Researcher: The target is Immunity protein 42 from *Snodgrassella*, possibly just one domain of it. The face we are after is awkward: acidic side chains sit among greasy patches and loops with exposed backbone. A binder needs positive charge without relying on charge alone. What do we start from?

Modeller: A 73-residue helical minibinder, rich in arginine, that lays its first two helices on that face. Every structure here is a model, and every verdict on binding is a computed estimate from predicted interface scores; nothing has been measured.

Target sequence: MIFGDPYFFCISFDVAYPSENLTDSNIELGIFNFIIEDVFFPGKGGNWTLSMTISHLKEAVDEIESCPEIQESVINSPTFCENLSHSLQFLLETDPRDYELKDVEKLGVNLTPLEFGDCGYYIFYARSKKQEYIFYSYNAGLNFLKKELPLNCVKNVISSIEFNKTEH

Starting binder sequence: MRELSRKELARRLRRARRQAGGDREKRREYYKHTFRRLIREGIPYTPEEVEDVVREEGIDDDEAIEVAREVLG

Researcher: Round one is p.Gln19Arg, in the binder's helix 1. Gln19's side chain hydrogen-bonds to the backbone of target Thr112 and packs against target Leu114. What does arginine do there?

Modeller: It is predicted to boost binding, so the Arg19 design becomes the incumbent. Arg19 now hydrogen-bonds to the backbone of target His56 and rests against that residue. Binder Tyr30 also gains packing on Met52 and His56, plus a hydrogen bond to His56, while Arg15 loses its bond to the Gly117 backbone. The longer side chain probably helps by reaching His56.

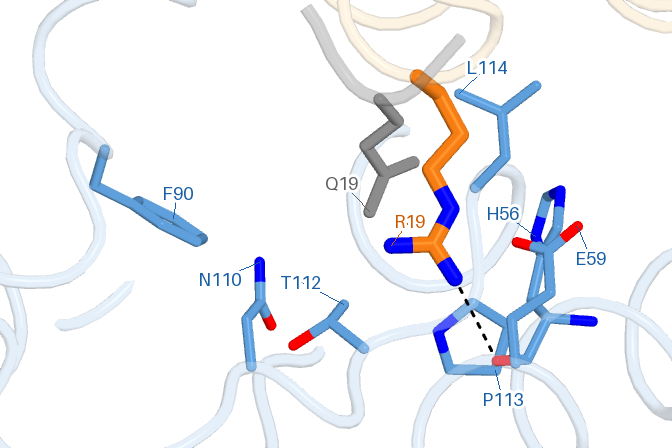
The change p.Gln19Arg, with the old side chain in gray, the new one in orange and target residues including His56, Thr112 and Leu114 in blue. In every panel, a dashed line is a polar contact in that particular model; the description keeps to bonds found in a majority of the models.

Researcher: Round two is p.Arg12Trp, also in helix 1. Arg12 packs against target Asp118 and its side chain hydrogen-bonds to that residue's backbone. Can a large aromatic ring replace it?

Modeller: The variant ranks far worse, and the incumbent stays. Trp12 still packs against Asp118, but the hydrogen bond is gone. Losing that bond is the likeliest cost.

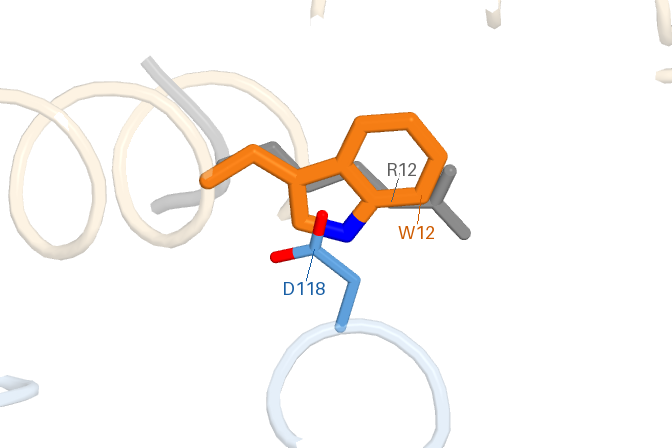
The change p.Arg12Trp beside target Asp118.

Researcher: Round three moves to helix 2 with p.Thr34Asn. Thr34 only grazes target Leu114. Does a slightly larger polar group matter?

Modeller: The modelled interaction gets weaker, so Thr34 is kept. Asn34 makes only marginal contact with Leu114 and Asp118, and binder Arg11 picks up packing on target Leu92. Nothing in these contacts accounts for the drop.

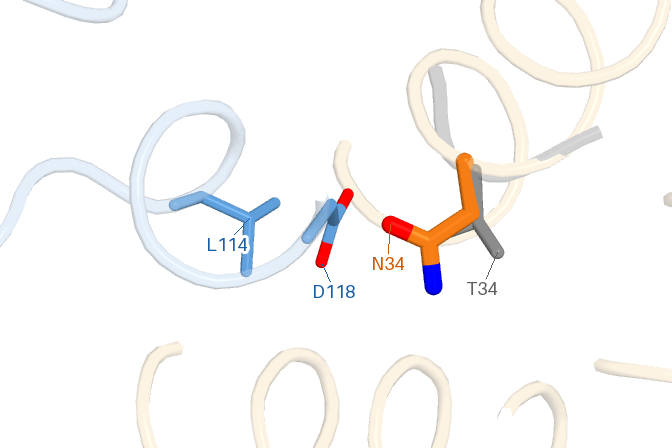
The change p.Thr34Asn near target Leu114 and Asp118.

Researcher: Round four pairs p.Arg11His/p.Arg12Gly on helix 1. Arg11 lightly touches target Glu93; Arg12 has the Asp118 contacts already described. What happens when both go?

Modeller: Predicted binding falls sharply, and the incumbent is unchanged. His11 keeps a light touch on Glu93, while Gly12 has only a faint contact with Asp118. Arg15 regains its bond to the Gly117 backbone but loses its packing on Leu114. Gly12 has no side chain to replace the lost hydrogen bond, which may contribute, though the pair cannot be separated.

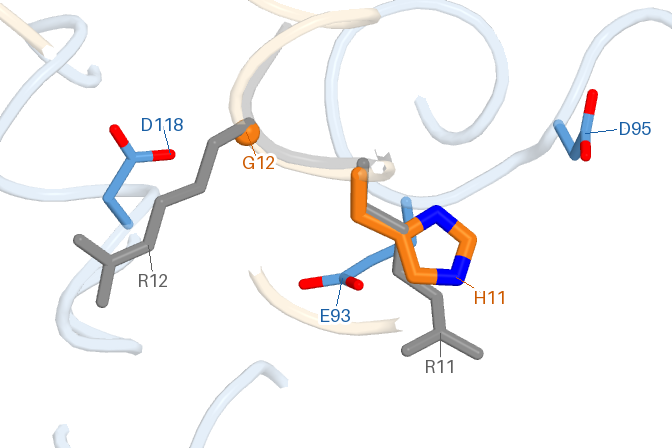
The changes p.Arg11His/p.Arg12Gly, with target Glu93, Asp95 and Asp118.

Researcher: Round five takes the same two positions to p.Arg11Tyr/p.Arg12Gln, replacing the same light Glu93 touch and Asp118 contacts. Do these larger, uncharged side chains fare differently?

Modeller: This pair also ranks far worse than the incumbent, which carries on. The model doesn't place the variant reliably, so there are no new contacts to interpret and no way to divide the loss between the two changes.

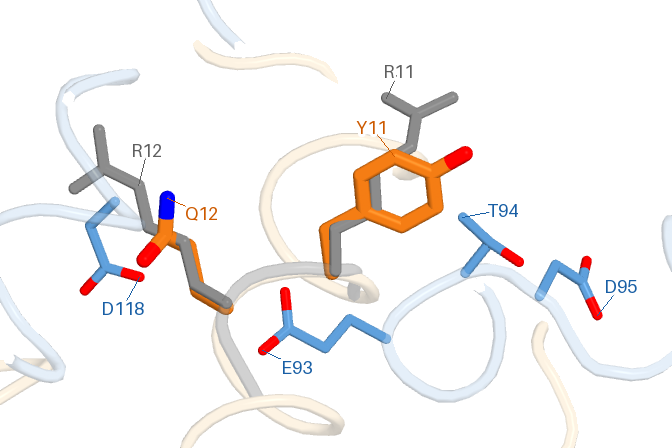
The changes p.Arg11Tyr/p.Arg12Gln, laid onto the earlier design's pose near target Glu93, Thr94, Asp95 and Asp118.

Researcher: Round six is p.Tyr30Phe, in helix 2. Tyr30 packs on target Met52, His56 and Leu114 and hydrogen-bonds to His56. Phenylalanine removes just the hydroxyl. Is the ring enough?

Modeller: Not according to the prediction: binding is diminished, and Tyr30 stays. Phe30 still packs on Met52 and Leu114 but loses both the packing and the hydrogen bond at His56. The missing hydroxyl is the likely reason.

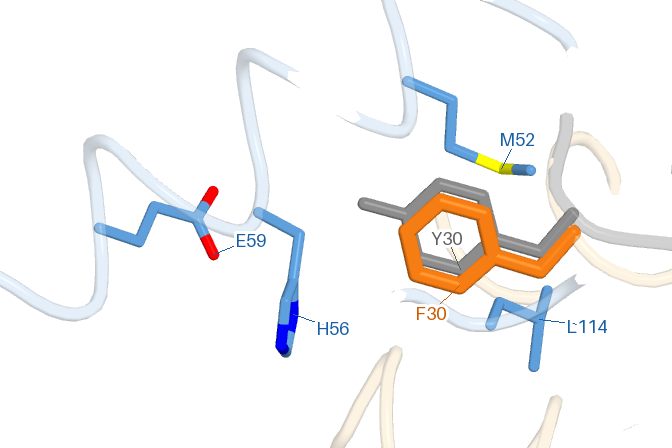
The change p.Tyr30Phe, with target Met52, His56, Glu59 and Leu114.

Researcher: Round seven returns to position 12 with p.Arg12Lys. It gives up arginine's particular head group, with its packing and backbone hydrogen bond at Asp118, but keeps the positive charge. Is charge what counts?

Modeller: Charge alone seems insufficient, because the change ranks far worse and is dropped. Lys12 forms a salt bridge with Asp118, yet the bond to its backbone disappears, as it does with tryptophan. Elsewhere, Arg17 gains packing on Pro96, but Arg15 loses Leu114, His33 loses Ile27 and Arg37 loses Trp48. The missing backbone bond again looks like the common thread.

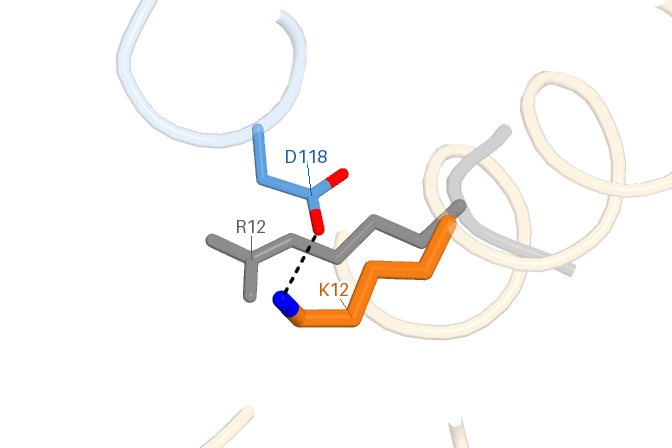
The change p.Arg12Lys beside target Asp118.

Researcher: Round eight combines p.Arg14Val/p.His33Ala, one on each of the first two helices. Arg14 barely meets target Leu92 and Glu93; His33 packs on Ile27, Thr49 and Met52. Both replacements are smaller and nonpolar. How do they rank?

Modeller: Better, so the double variant is the new incumbent. Val14 packs on target Pro96 and Tyr99, while Ala33 keeps only Met52. Arg11 gains packing on Pro96 and a hydrogen bond to the Thr94 backbone, and Arg37 gains packing on Cys119; Arg15 gives up Leu114 and Gly117. Nonpolar valine plausibly suits the Pro96 and Tyr99 surface, but the two changes arrive together and neither can claim the gain.

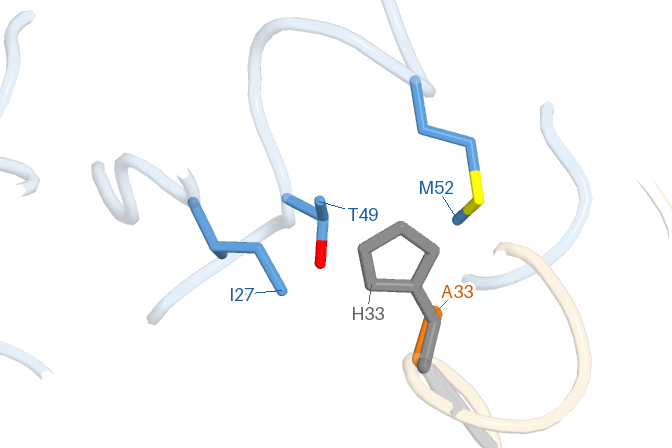
The p.His33Ala part of the double change, with target Ile27, Thr49 and Met52.

Researcher: Round nine is p.Arg40Tyr, near the end of helix 2. Arg40 packs on target Leu29 and Asn47, hydrogen-bonds to the Asn47 backbone and forms a salt bridge with Glu115. Can tyrosine make up for all that?

Modeller: It is predicted to do more than that: binding improves, and Tyr40 joins the incumbent. The new side chain packs on Gly46 and Asn47 and hydrogen-bonds to the Gly46 backbone. Arg18 gains packing on Pro96 and Leu101, and Ala33 on Glu115. Against that, salt bridges from Lys7 to Asp95 and Lys26 to Glu59 vanish, as does Arg11's bond to the Thr94 backbone. An aromatic ring with a polar hydroxyl probably suits this loop.

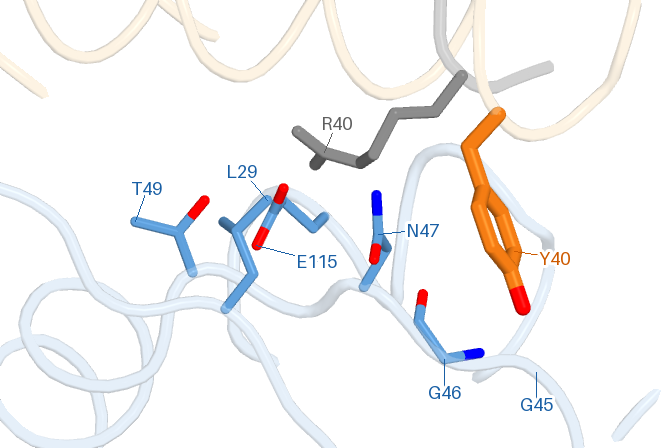
The change p.Arg40Tyr at the target loop containing Gly45, Gly46 and Asn47, with Glu115 nearby.

Researcher: Round ten is p.Arg36Gln, in helix 2. Arg36 packs on target Ile27 and hydrogen-bonds to Thr49. Does a shorter, neutral side chain serve?

Modeller: The modelled interaction weakens, so Arg36 remains. Gln36 barely reaches Ile27 and loses Thr49. Lys7 regains Asp95, Arg11 regains the Thr94 backbone and Ala10 packs on Pro96, but Arg18 loses Pro96 and Leu101, and Tyr40 loses its Gly46 bond. Glutamine's shorter reach is a reasonable explanation.

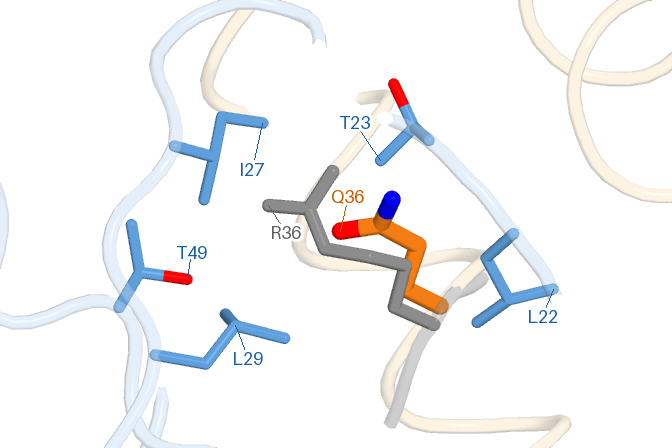
The change p.Arg36Gln, with target residues including Ile27, Leu29 and Thr49.

Researcher: Round eleven is p.Arg19Val/p.Ile59Asp. In the incumbent, Arg19 hydrogen-bonds to the backbones of His56 and Thr112, packs on His56 and forms a salt bridge with Glu59, all on the target. The binder's Ile59, in a loop, just brushes target Arg97. What does this pair do?

Modeller: It ranks far worse and goes no further. Val19 scarcely touches His56, and Asp59 has no lasting contact. Tyr30 loses His56 and Tyr40 its Gly46 bond, although Arg15 gains Leu114 and Lys26 regains Glu59. Short, uncharged valine cannot replace arginine's polar contacts, but the share due to Asp59 is unknown.

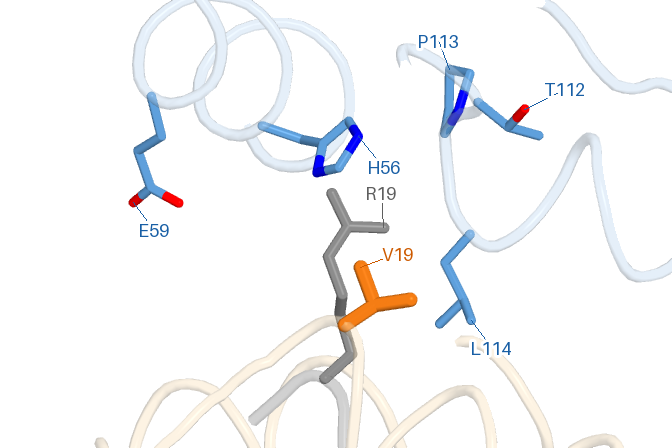
The p.Arg19Val part of the double change, with target His56, Glu59, Thr112 and Leu114.

Researcher: Round twelve tests position 19 alone, with p.Arg19Thr. The same arginine contacts are at stake. Does a small polar residue hold the site?

Modeller: Predicted binding drops a long way, and Arg19 is retained. Thr19 makes only faint contact with His56 and Leu114. Tyr30 again loses His56, while Lys26 picks up the salt bridge with Glu59. Here the loss belongs to position 19 itself, probably because threonine is too short and lacks the charge.

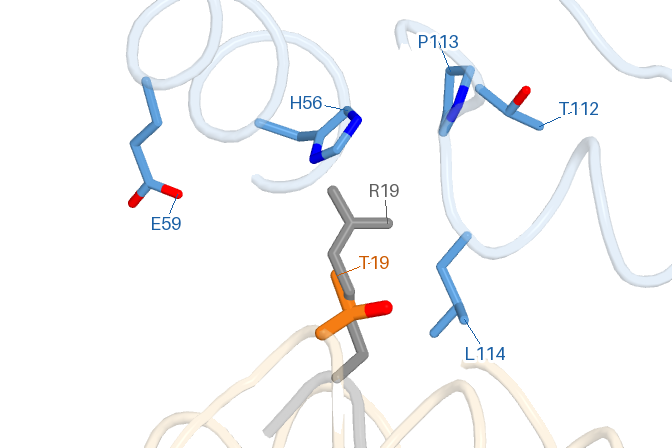
The change p.Arg19Thr, with target His56, Glu59, Thr112 and Leu114.

Researcher: Round thirteen is p.Ala16Leu/p.Tyr30Leu. Ala16, on helix 1, lightly touches target Leu114; Tyr30 has its contacts with Met52, His56 and Leu114. Can extra greasy bulk carry this area?

Modeller: The pair ranks far worse, leaving the incumbent in place. Leu16 does pack on Leu114, but Leu30 has no steady contact and the whole pose shifts. Arg19 loses His56 packing and the Glu59 bridge; Arg12 swaps its Asp118 backbone bond for a salt bridge. Leucine cannot supply Tyr30's hydrogen bond, though the blame cannot be split between the two changes.

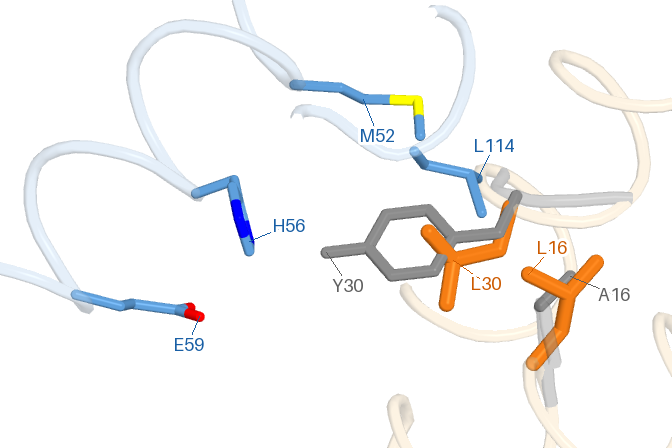
The changes p.Ala16Leu/p.Tyr30Leu, with target Met52, His56, Glu59 and Leu114.

Researcher: Round fourteen is p.Arg19Tyr/p.Arg36Leu, replacing Arg19's contacts at His56, Glu59 and Thr112 and Arg36's at Ile27 and Thr49. Does a big aromatic at 19 change the picture?

Modeller: The double change is predicted to diminish binding, so neither half is adopted. Tyr19 is well occupied, packing on His56, Pro113 and Leu114 and bonding to the Thr112 backbone, but it has no charge for Glu59. Leu36 only skims Ile27. Tyr30 loses His56 and Arg18 loses Pro96, while Arg11, Arg15 and Lys26 gain contacts. Lost polar contacts at both positions may matter, in unknown proportion.

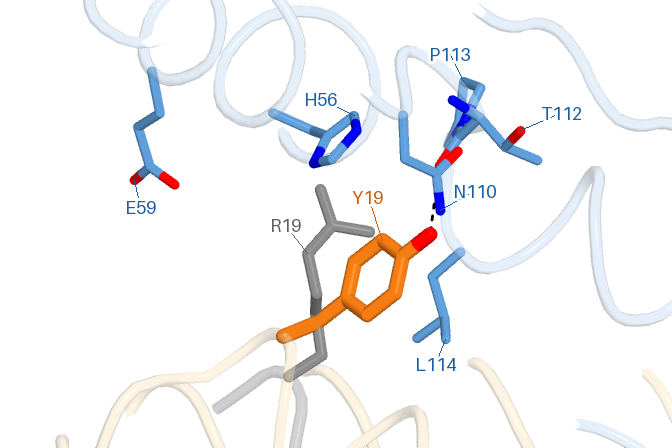
The p.Arg19Tyr part of the double change, with target His56, Glu59, Thr112, Pro113 and Leu114.

Researcher: Round fifteen is p.Ala33Pro, within helix 2. Ala33 packs on target Met52 and Glu115. Does proline keep that?

Modeller: It keeps both contacts yet ranks far worse, and Ala33 stays. The pose shifts, Arg19 loses its bridge to Glu59 and Arg36 its packing on Ile27. Proline fits poorly inside a helix, which is the probable cause.

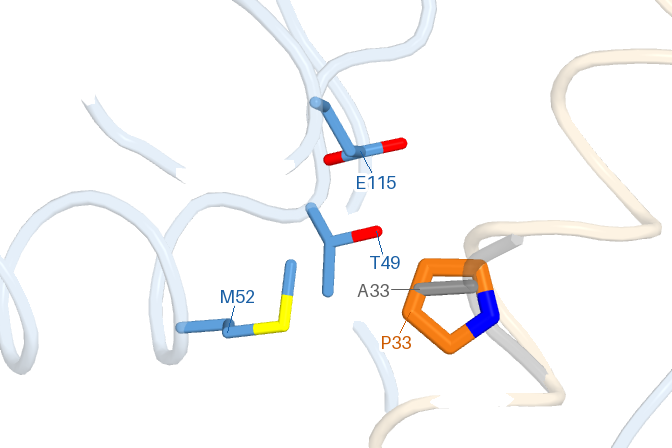
The change p.Ala33Pro, with target Thr49, Met52 and Glu115.

Researcher: Which design is best overall, then?

Modeller: The round-nine incumbent, carrying Arg19, Val14, Ala33 and Tyr40. It is predicted to bind far better than the start.

Final binder sequence: MRELSRKELARRLVRARRRAGGDREKRREYYKATFRRLIYEGIPYTPEEVEDVVREEGIDDDEAIEVAREVLG

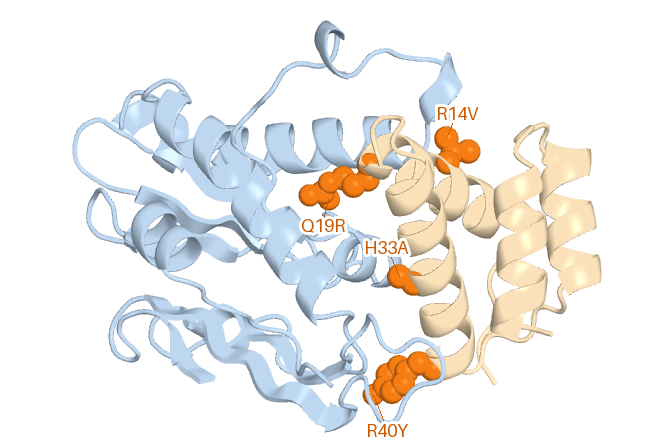
The whole final complex, with the target in pale blue, the binder in pale orange and the changed side chains as orange spheres.

Researcher: What does this target want from a binder?

Modeller: The predictions favor arginine at 12 and 19, for different partners. At 12, all four replacements rank far worse, two of them alongside changes at 11; lysine shows that charge by itself is not enough beside Asp118. At 19, a long, charged side chain serves His56, Thr112 and Glu59, and the three alternatives tried against it all lose ground.

Researcher: And helix 2?

Modeller: Tyrosine at 30, for both its ring and its hydroxyl at His56. Arginine at 36, reaching Ile27 and Thr49; glutamine alone ranks worse, and leucine is tested only in a pair. Tyrosine at 40 suits the Gly46 and Asn47 loop better than arginine. Arg37 contacts that loop too and bridges to Glu115, but it is never varied.

Researcher: What about the small residues, and what to avoid?

Modeller: Valine at 14 and alanine at 33 look favorable as a pair, with their separate shares unresolved. Avoid proline at 33, short side chains at 19, and swapping polar anchors for grease. New contacts don't guarantee a better rank: Leu16 and Tyr19 both gain some in variants that lose overall.